# Side-chain changes in a nanobody against a bacterial phosphatase

An aspartate sits on one of the target's helices, a negative charge with tyrosines, leucines and an arginine for neighbours. The target is a dual specificity protein phosphatase family protein from Pseudomonadota, and the binder was a nanobody modelled against this surface.

Target sequence: MARKSRNYVVGNTPAWVRRTVGRPITYLDMVVVDHGVFRLFYLNRHRLSEGAWRSAQPAPHHFRRFAREGIRTIVNLRGAHPSGSFWLEQRACARYGLKLVNFKISSRSPPQPEEIKAARALFDKVEYPILMHCKSGADRAGLMSVLYRIFREGAPVEEARKQLSIRYGHIRQADTGILDYFFDRYLADNLRQPMAFADWIESVYDPKELKRSFHAKGWANRVVNGILRRE

Starting nanobody: QWQLVESGGGLVQAGGSLRLSCTASGFTVSDYVMAWYRQTAGNEREWVAFIAPTGLIDYAKSVKGRFTISRDNAKNTVYLQMNSLKPEDTAVYYCATANQRDSDRQPIAYWGQGTPVTVSS

Structure prediction before any mutation:
């Protein structure tokens, strides 16, 4: 157990150091890494509803708190991946009786119709209350929070999309601005030809065209130019 | 409570220019897709251009390159700069937006009163 945790936590530590000092350095690395991660992120935790929360990557001790609060399901939007945070999360969820759902989603590419449909199905299937998280809690958690409000609460897209905002650390001017562009495309299409969001996903939305259009129009350049020109 | 008031329409010679304004009240224009439509007698309203909250802009093919949509957030106003006007641009121009009540239903549309534009040859 400690050797496995050591490889997991101390990845960049030279092999001779790991072999020489073993278990104590593994615990020191875990304390330093967990402490540093905790200080850097402040969890970025926000309530979506009575039954749903969003956050950044929790540390192991956060999962105990979530369980005590009555949270039943953890939705890991980073998916299963080979990292210290994932292995610690998996172990913590098992220890505290939390159901862990790995639901990988991207924030730097167009949302895929199958991902959106899978998210809707997930919200209908999971045991509530849930907490959804990614790394920073801003972009992937933001996208899933928008979809939660749309599909679970029936919220207007204009309101739901505010889950992608600077309030949560989401930056429109970065590559993650493709998520804002995605919802703008729906709202613009919906104004021209009214259609429910789910129907638009099935019959109108083209993720390849969204990607091409986003890059061709120079999303970051359009926002910068608008600021400089006072749109 | 939501209101849209267009202005700037009038009579202009072919090849000329006009700038339409749409001032909104009851909501912030930068939070919603804002659009211009136009309507000729006996026809359905035709979409002309939109500007979205993120600054995404698009135009109908018939006006692309001649018309420019923009907004001034401080004045809560959307503009349509119309250059190289043609007689077929003659129409009543409407500012529009929509507020989606529910993700599964059609949005509630809000329209201005319209501002007439006549382009003489």
């Amino acid at each position: 157990m400690a050797r496995k945790s050591r490889n997991y936590v101390v990845g960049n530590t030279p092999a001779w150091v790991r072999r020489t000092v073993g278990r104590p350095i593994t615990y020191l690395d875990m304390v330093v890494v967990d402490h540093g991660v905790f200080r850097l992120f402040y969890l970025n935790r926000h309530r979506l509803s009575e039954g749903a929360w969003r956050s950044a990557q929790p540390a192991p001790h956060h999962f105990r708190r979530f369980a005590r609060e009555g949270i039943r399901t953890i939705v890991n939007l980073r998916g299963a991946h080979p990292s210290g945070s994932f292995w610690l999360e998996q172990r913590a969820c098992a220890r505290y009786g939390l159901k862990l759902v790995n639901f990988k989603i991207s924030s730097r590419s167009p949302p895929q119709p199958e991902e959106i449909k899978a998210a809707r199905a997930l919200f209908d299937k999971v045991e509530y209350p849930i907490l959804m998280h990614c790394k920073s809690g801003a972009d992937r958690a933001g996208l899933m929070s928008v979809l939660y409000r749309i599909f679970r609460e029936g919220a207007p897209v204009e309101e739901a999309r505010k889950q992608l905002s600077i309030r949560y650390g989401h930056i429109r001017q970065a590559d993650t601005g493709i998520l804002d562009y995605f919802f703008d495309r729906y709202l613009a299409d919906n104004l021209r030809q009214p259609m429910a969001f789910a129907d638009w996903i099935e019959s109108v939305y083209d993720p390849k065209e969204l990607k091409r259009s986003f890059h061709a129009k120079g999303w970051a350049n359009r926002v910068v130019n608008g600021i400089l020109r006072r749109e | 409570q939501w209101q849209l008031v267009e202005s700037g329409g009038g009579l202009v010679q072919a090849g000329g220019s006009l700038r339409l304004s749409c001032t909104a009240s009851g909501f912030t224009v930068s939070d919603y897709v804002m659009a211009w439509y136009r309507q000729t007698a006996g026809n359905e309203r035709e979409w002309v251009a939109f500007i979205a909250p993120t600054g995404l802009i698009d135009y109908a093919k018939s006006v692309k390159g001649r018309f420019t949509i923009s907004r001034d957030n401080a004045k809560n106003t959307v503009y349509l700069q119309m250059n190289s006007l043609k007689p077929e641009d003659t129409a009543v121009y409407y500012c529009a937006t929509a507020n989606q009540r529910d993700s599964d239903r059609q949005p509630i549309a809000y329209w201005g009163q319209g501002t007439p534009v006549t382009v003489s040859s």

Every structure and outcome here came from computational prediction, with no assay behind it. Each design made one change to the parent sequence, meaning the best design so far. Residues are numbered sequentially along each chain, not by an antibody scheme.

## Design 1: Q100→Y

The nanobody's Q100, in CDR3, lay against target P156 and V157 and hydrogen-bonded with V157, E158 and Y186. Tyrosine was predicted to destabilize the complex, and the change was dropped. No reliable pose emerged, but the ring probably could not reproduce glutamine's bonding geometry.

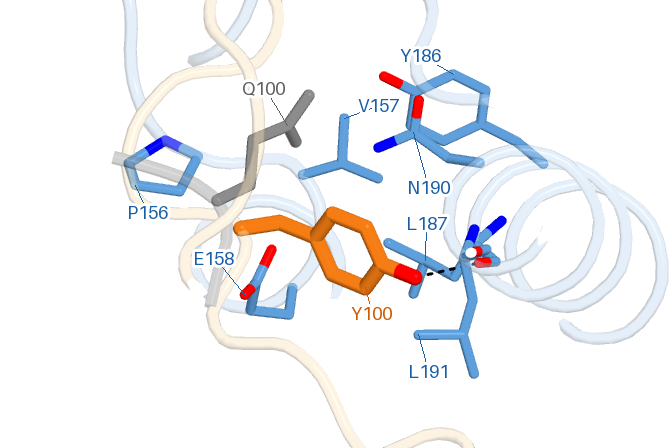
Q100→Y near target P156, V157, E158 and Y186, with the old side chain gray, the new one orange and target residues blue. Here and below, any dashes link polar atoms that lie close in one sampled model; only those that persist from model to model count as bonds in the text.

## Design 2: T54→A

In CDR2, T54 touched target D180, D184 and W219, bonding to D184 through both hydroxyl and backbone. The predicted effect of alanine was strongly positive, and this design became the parent sequence.

A54 rested against target R172 and D180 and kept its backbone bond to D184. The backbones of nanobody G55 and L56 now bonded to D184 too, while neighbouring P53 reached target L187. Removing the hydroxyl may have let the loop settle around the aspartate.

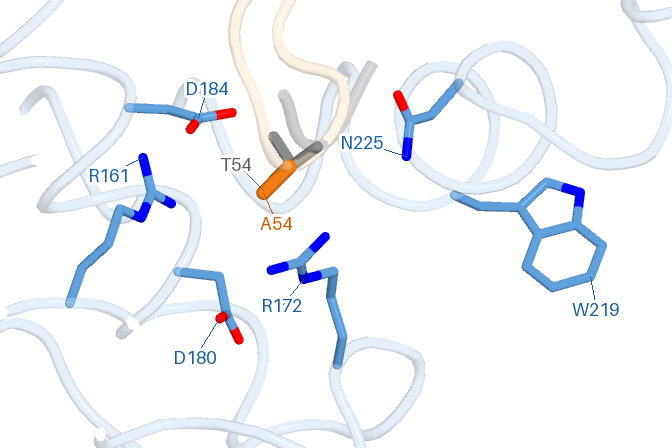
T54→A beside target R172, D180, D184 and W219.

## Design 3: L56→G

Farther along CDR2, L56 leaned on target Y181, D184 and R185. Glycine was predicted to diminish binding sharply, so leucine stayed. The pose was too uncertain to interpret, though glycine would be expected to remove packing surface and loosen the loop.

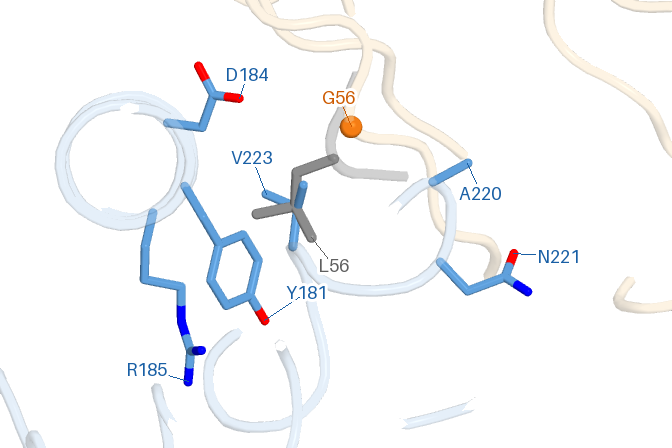
L56→G with target Y181, D184 and R185.

## Design 4: A54→E

The nanobody's A54, next to target R172, D180 and D184, became glutamate. This was predicted to destabilize the complex greatly and was not kept. Without a dependable pose the cause is uncertain, but repulsion from the target's aspartates is plausible.

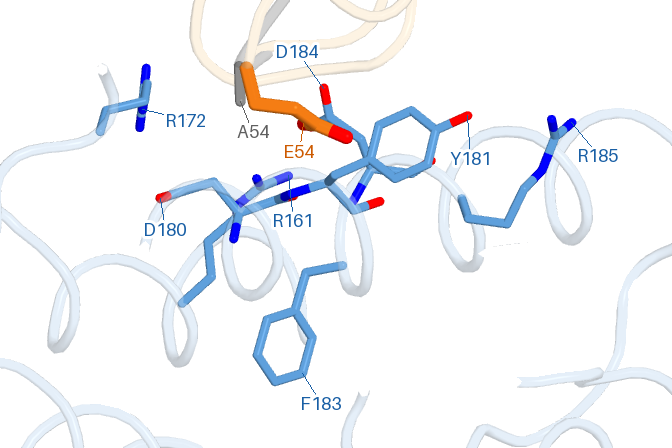
A54→E laid onto the parent's pose, among target R172, D180 and D184.

## Design 5: Q106→P

Q106 in CDR3 only grazed target P194. Proline was predicted to boost binding and was carried forward.

Its ring packed against target P194 and M195, and nanobody P107 gained contact with target N190, although nanobody V33 lost target A188. Proline probably suited this nonpolar patch and may also have stiffened the loop.

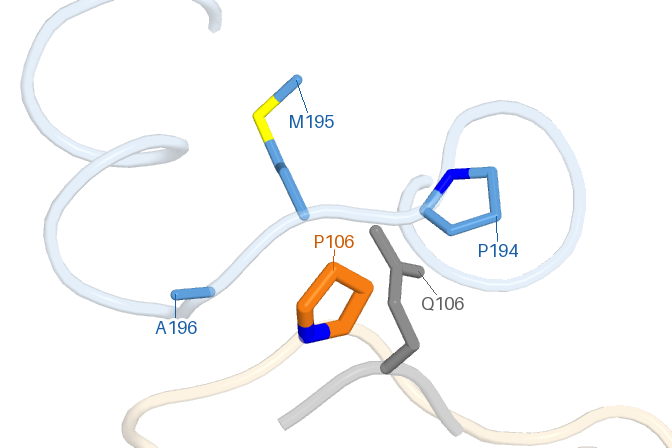
Q106→P alongside target P194, M195 and A196.

## Design 6: D102→R

D102, also in CDR3, brushed target G154, A155 and P156. With arginine the predicted effect was positive, and the change joined the parent sequence.

R102 itself only skimmed target E153, G154 and P156, but nanobody A35 and F50 gained packing against target L191, and framework Y37 bonded to that leucine's backbone. A positive charge may be more welcome near E153, though no salt bridge appeared and the local contacts do not clearly explain the gain.

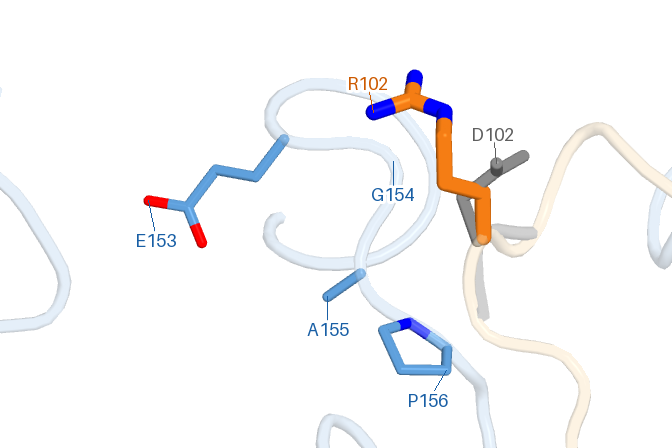
D102→R near target E153, G154, A155 and P156.

## Design 7: L56→G

Glycine was tried in the updated parent sequence, where nanobody L56 contacted target Y181, D184, R185 and K217. It was predicted to diminish binding and was discarded.

The backbone bond to D184 survived, but the side-chain packing vanished, as did the recently gained contacts with target L191. Leucine therefore seemed to supply something the backbone alone could not.

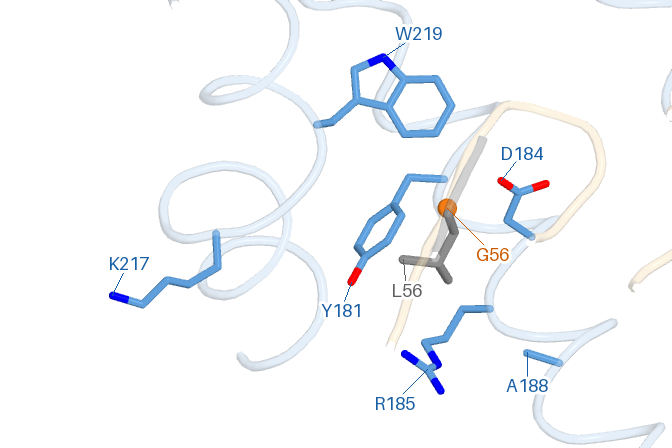
L56→G among target Y181, D184, R185 and K217.

## Design 8: P53→L

P53 in CDR2 rested on target L187. Leucine was predicted to destabilize the complex, so proline remained.

L53 touched more of the target, adding E158, R161 and a backbone bond to D184. However, nanobody V33, A35 and Y37 all lost their hold on target L191. The larger residue may have shifted the nanobody, trading useful contacts elsewhere for local ones.

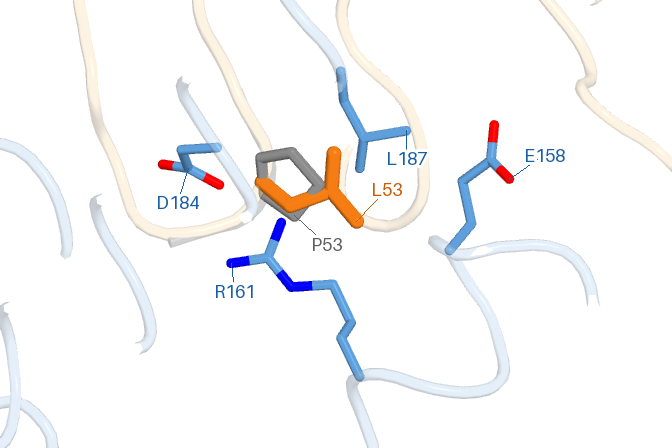
P53→L with target E158, R161, D184 and L187.

## Design 9: V33→Y

CDR1's V33 sat against target L187 and L191. Tyrosine had a strongly negative predicted effect and was rejected.

Y33 touched the same leucines, while nanobody A35 lost target L191 and nanobody L56 lost target R185. The ring may have crowded a spot sized for valine, but these modest losses do not fully explain so large a drop.

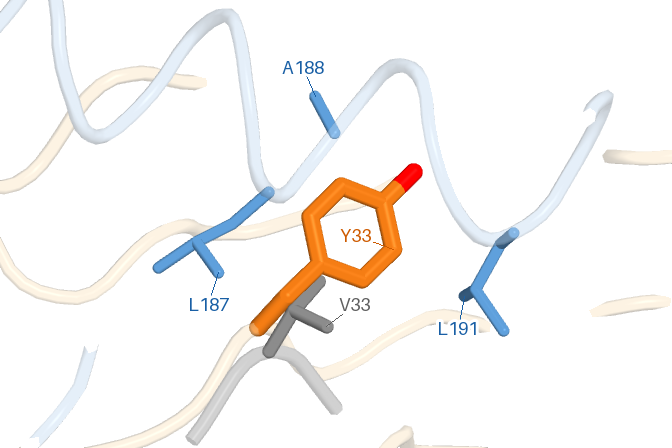
V33→Y facing target L187, A188 and L191.

## Design 10: S103→T

S103 in CDR3 nestled against target I150. Its hydroxyl bonded to the target backbone at I150 and A155, and its own backbone paired with G154 and F197. Threonine was predicted to diminish binding, leaving the parent sequence unchanged.

T103 made only glancing contacts, without those hydrogen bonds, and several nanobody contacts with target L191 disappeared. The site was probably too snug for an extra methyl group.

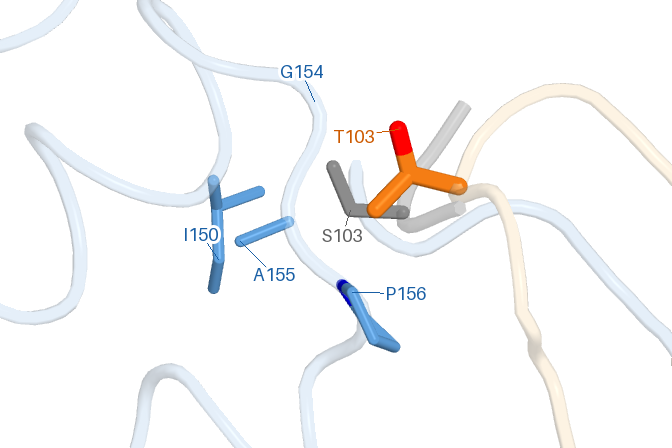
S103→T beside target I150, G154, A155 and P156.

## Design 11: A54→W

Nanobody A54, now touching target R172, D180 and W219 while bonding to D184, was replaced with tryptophan. The predicted effect was negative, and alanine stayed.

W54 preserved those contacts and added target R161, so the contacts alone do not explain the result. Fitting a bulky ring among charged groups may have cost more than it returned.

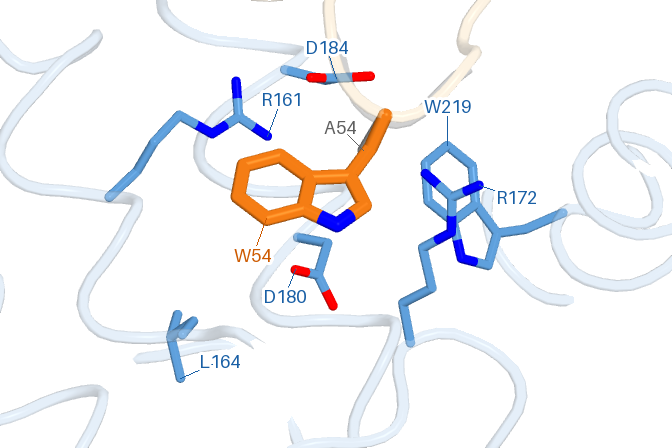
A54→W amid target R161, R172, D180, D184 and W219.

## Design 12: Q100→K

In this parent sequence, nanobody Q100 packed against target P156 and Y186 and still bonded with V157, E158 and Y186. Lysine was predicted to destabilize the complex severely and was set aside.

K100 retained just a faint contact with P156. Glutamine's amide both donates and accepts hydrogen bonds at a particular reach, a combination that apparently neither lysine nor tyrosine could match.

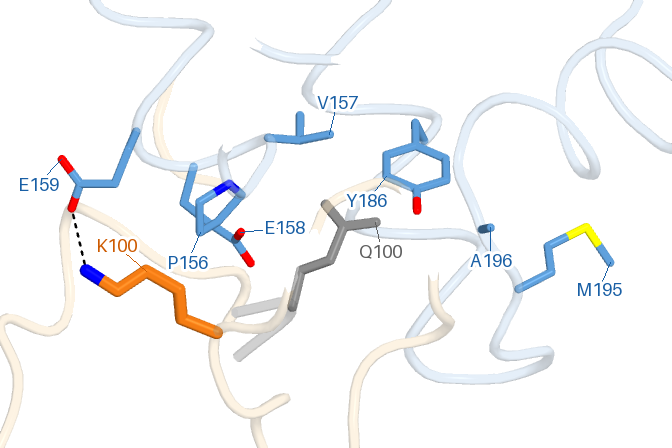
Q100→K near target P156, V157, E158 and Y186.

## Design 13: A54→S

Serine added a hydroxyl to nanobody A54, which lay against target R172, D180 and W219. The change was predicted to diminish binding and was not retained.

S54 bonded to target D184 through side chain and backbone, as threonine had, but lost alanine's packing. Nanobody P53 also lost target L187, and A35 and F50 parted from target L191. The extra hydrogen bond apparently did not repay those losses.

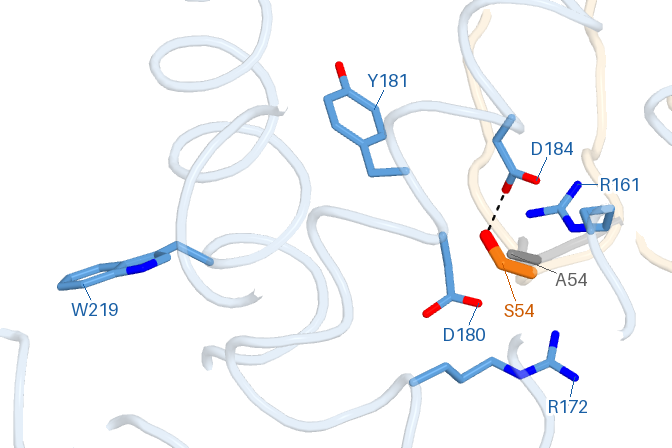
A54→S with target R172, D180, D184 and W219.

## Design 14: A54→D

Aspartate put a charge where nanobody A54 met target R172, D180 and W219. Its predicted effect was strongly negative, and the parent sequence stood.

D54 formed salt bridges with target R161 and R172 but sat close to the like charges of D180 and D184, and nanobody G55 lost its backbone bond to D184. Repulsion probably outweighed attraction, consistent with the glutamate result.

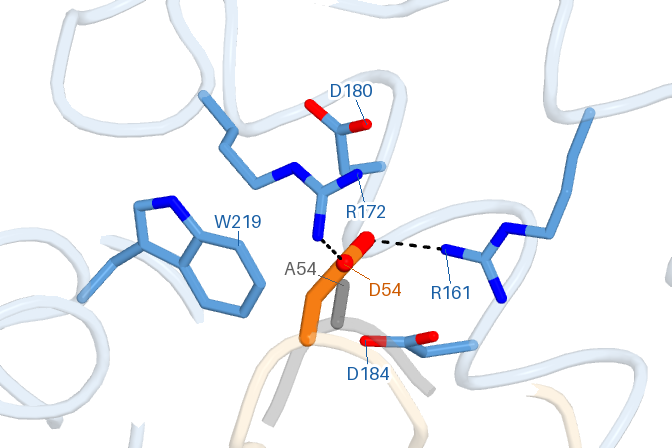
A54→D among target R161, R172, D180 and D184.

## T54→A + Q106→P + D102→R

The best design was design 6, which carried these three changes and was predicted to bind far better than the start.

Final nanobody: QWQLVESGGGLVQAGGSLRLSCTASGFTVSDYVMAWYRQTAGNEREWVAFIAPAGLIDYAKSVKGRFTISRDNAKNTVYLQMNSLKPEDTAVYYCATANQRRSDRPPIAYWGQGTPVTVSS

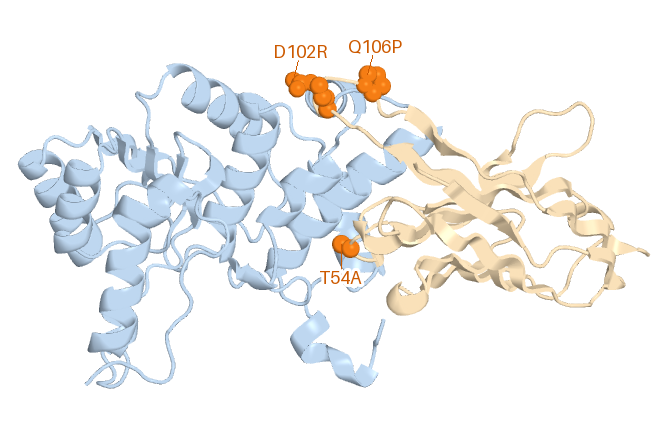
The whole final complex, with the target pale blue, the nanobody pale orange and the side chains of T54→A + Q106→P + D102→R as orange spheres.

## What this target wants from a binder

The predictions favored a CDR2 that gripped target D184 through the backbone of nanobody positions 54 to 56. Position 54 did best with small, nonpolar alanine. Hydroxyls and a bulky ring fared worse, and acids much worse. Proline was preferred to leucine at 53, and leucine to glycine at 56.

In CDR3, they favored precise hydrogen bonding: glutamine at 100 for target V157, E158 and Y186, and serine at 103 for the target backbone around I150 and A155. Proline at 106 suited target P194 and M195, and arginine beat aspartate at 102.

The target's L187 and L191 were better served by compact valine than by tyrosine at nanobody position 33, with A35, Y37 and F50 also gathered around L191. Overall, the predictions argued against extra bulk at snug sites, negative charge near the target's aspartates, and new contacts that displace existing ones.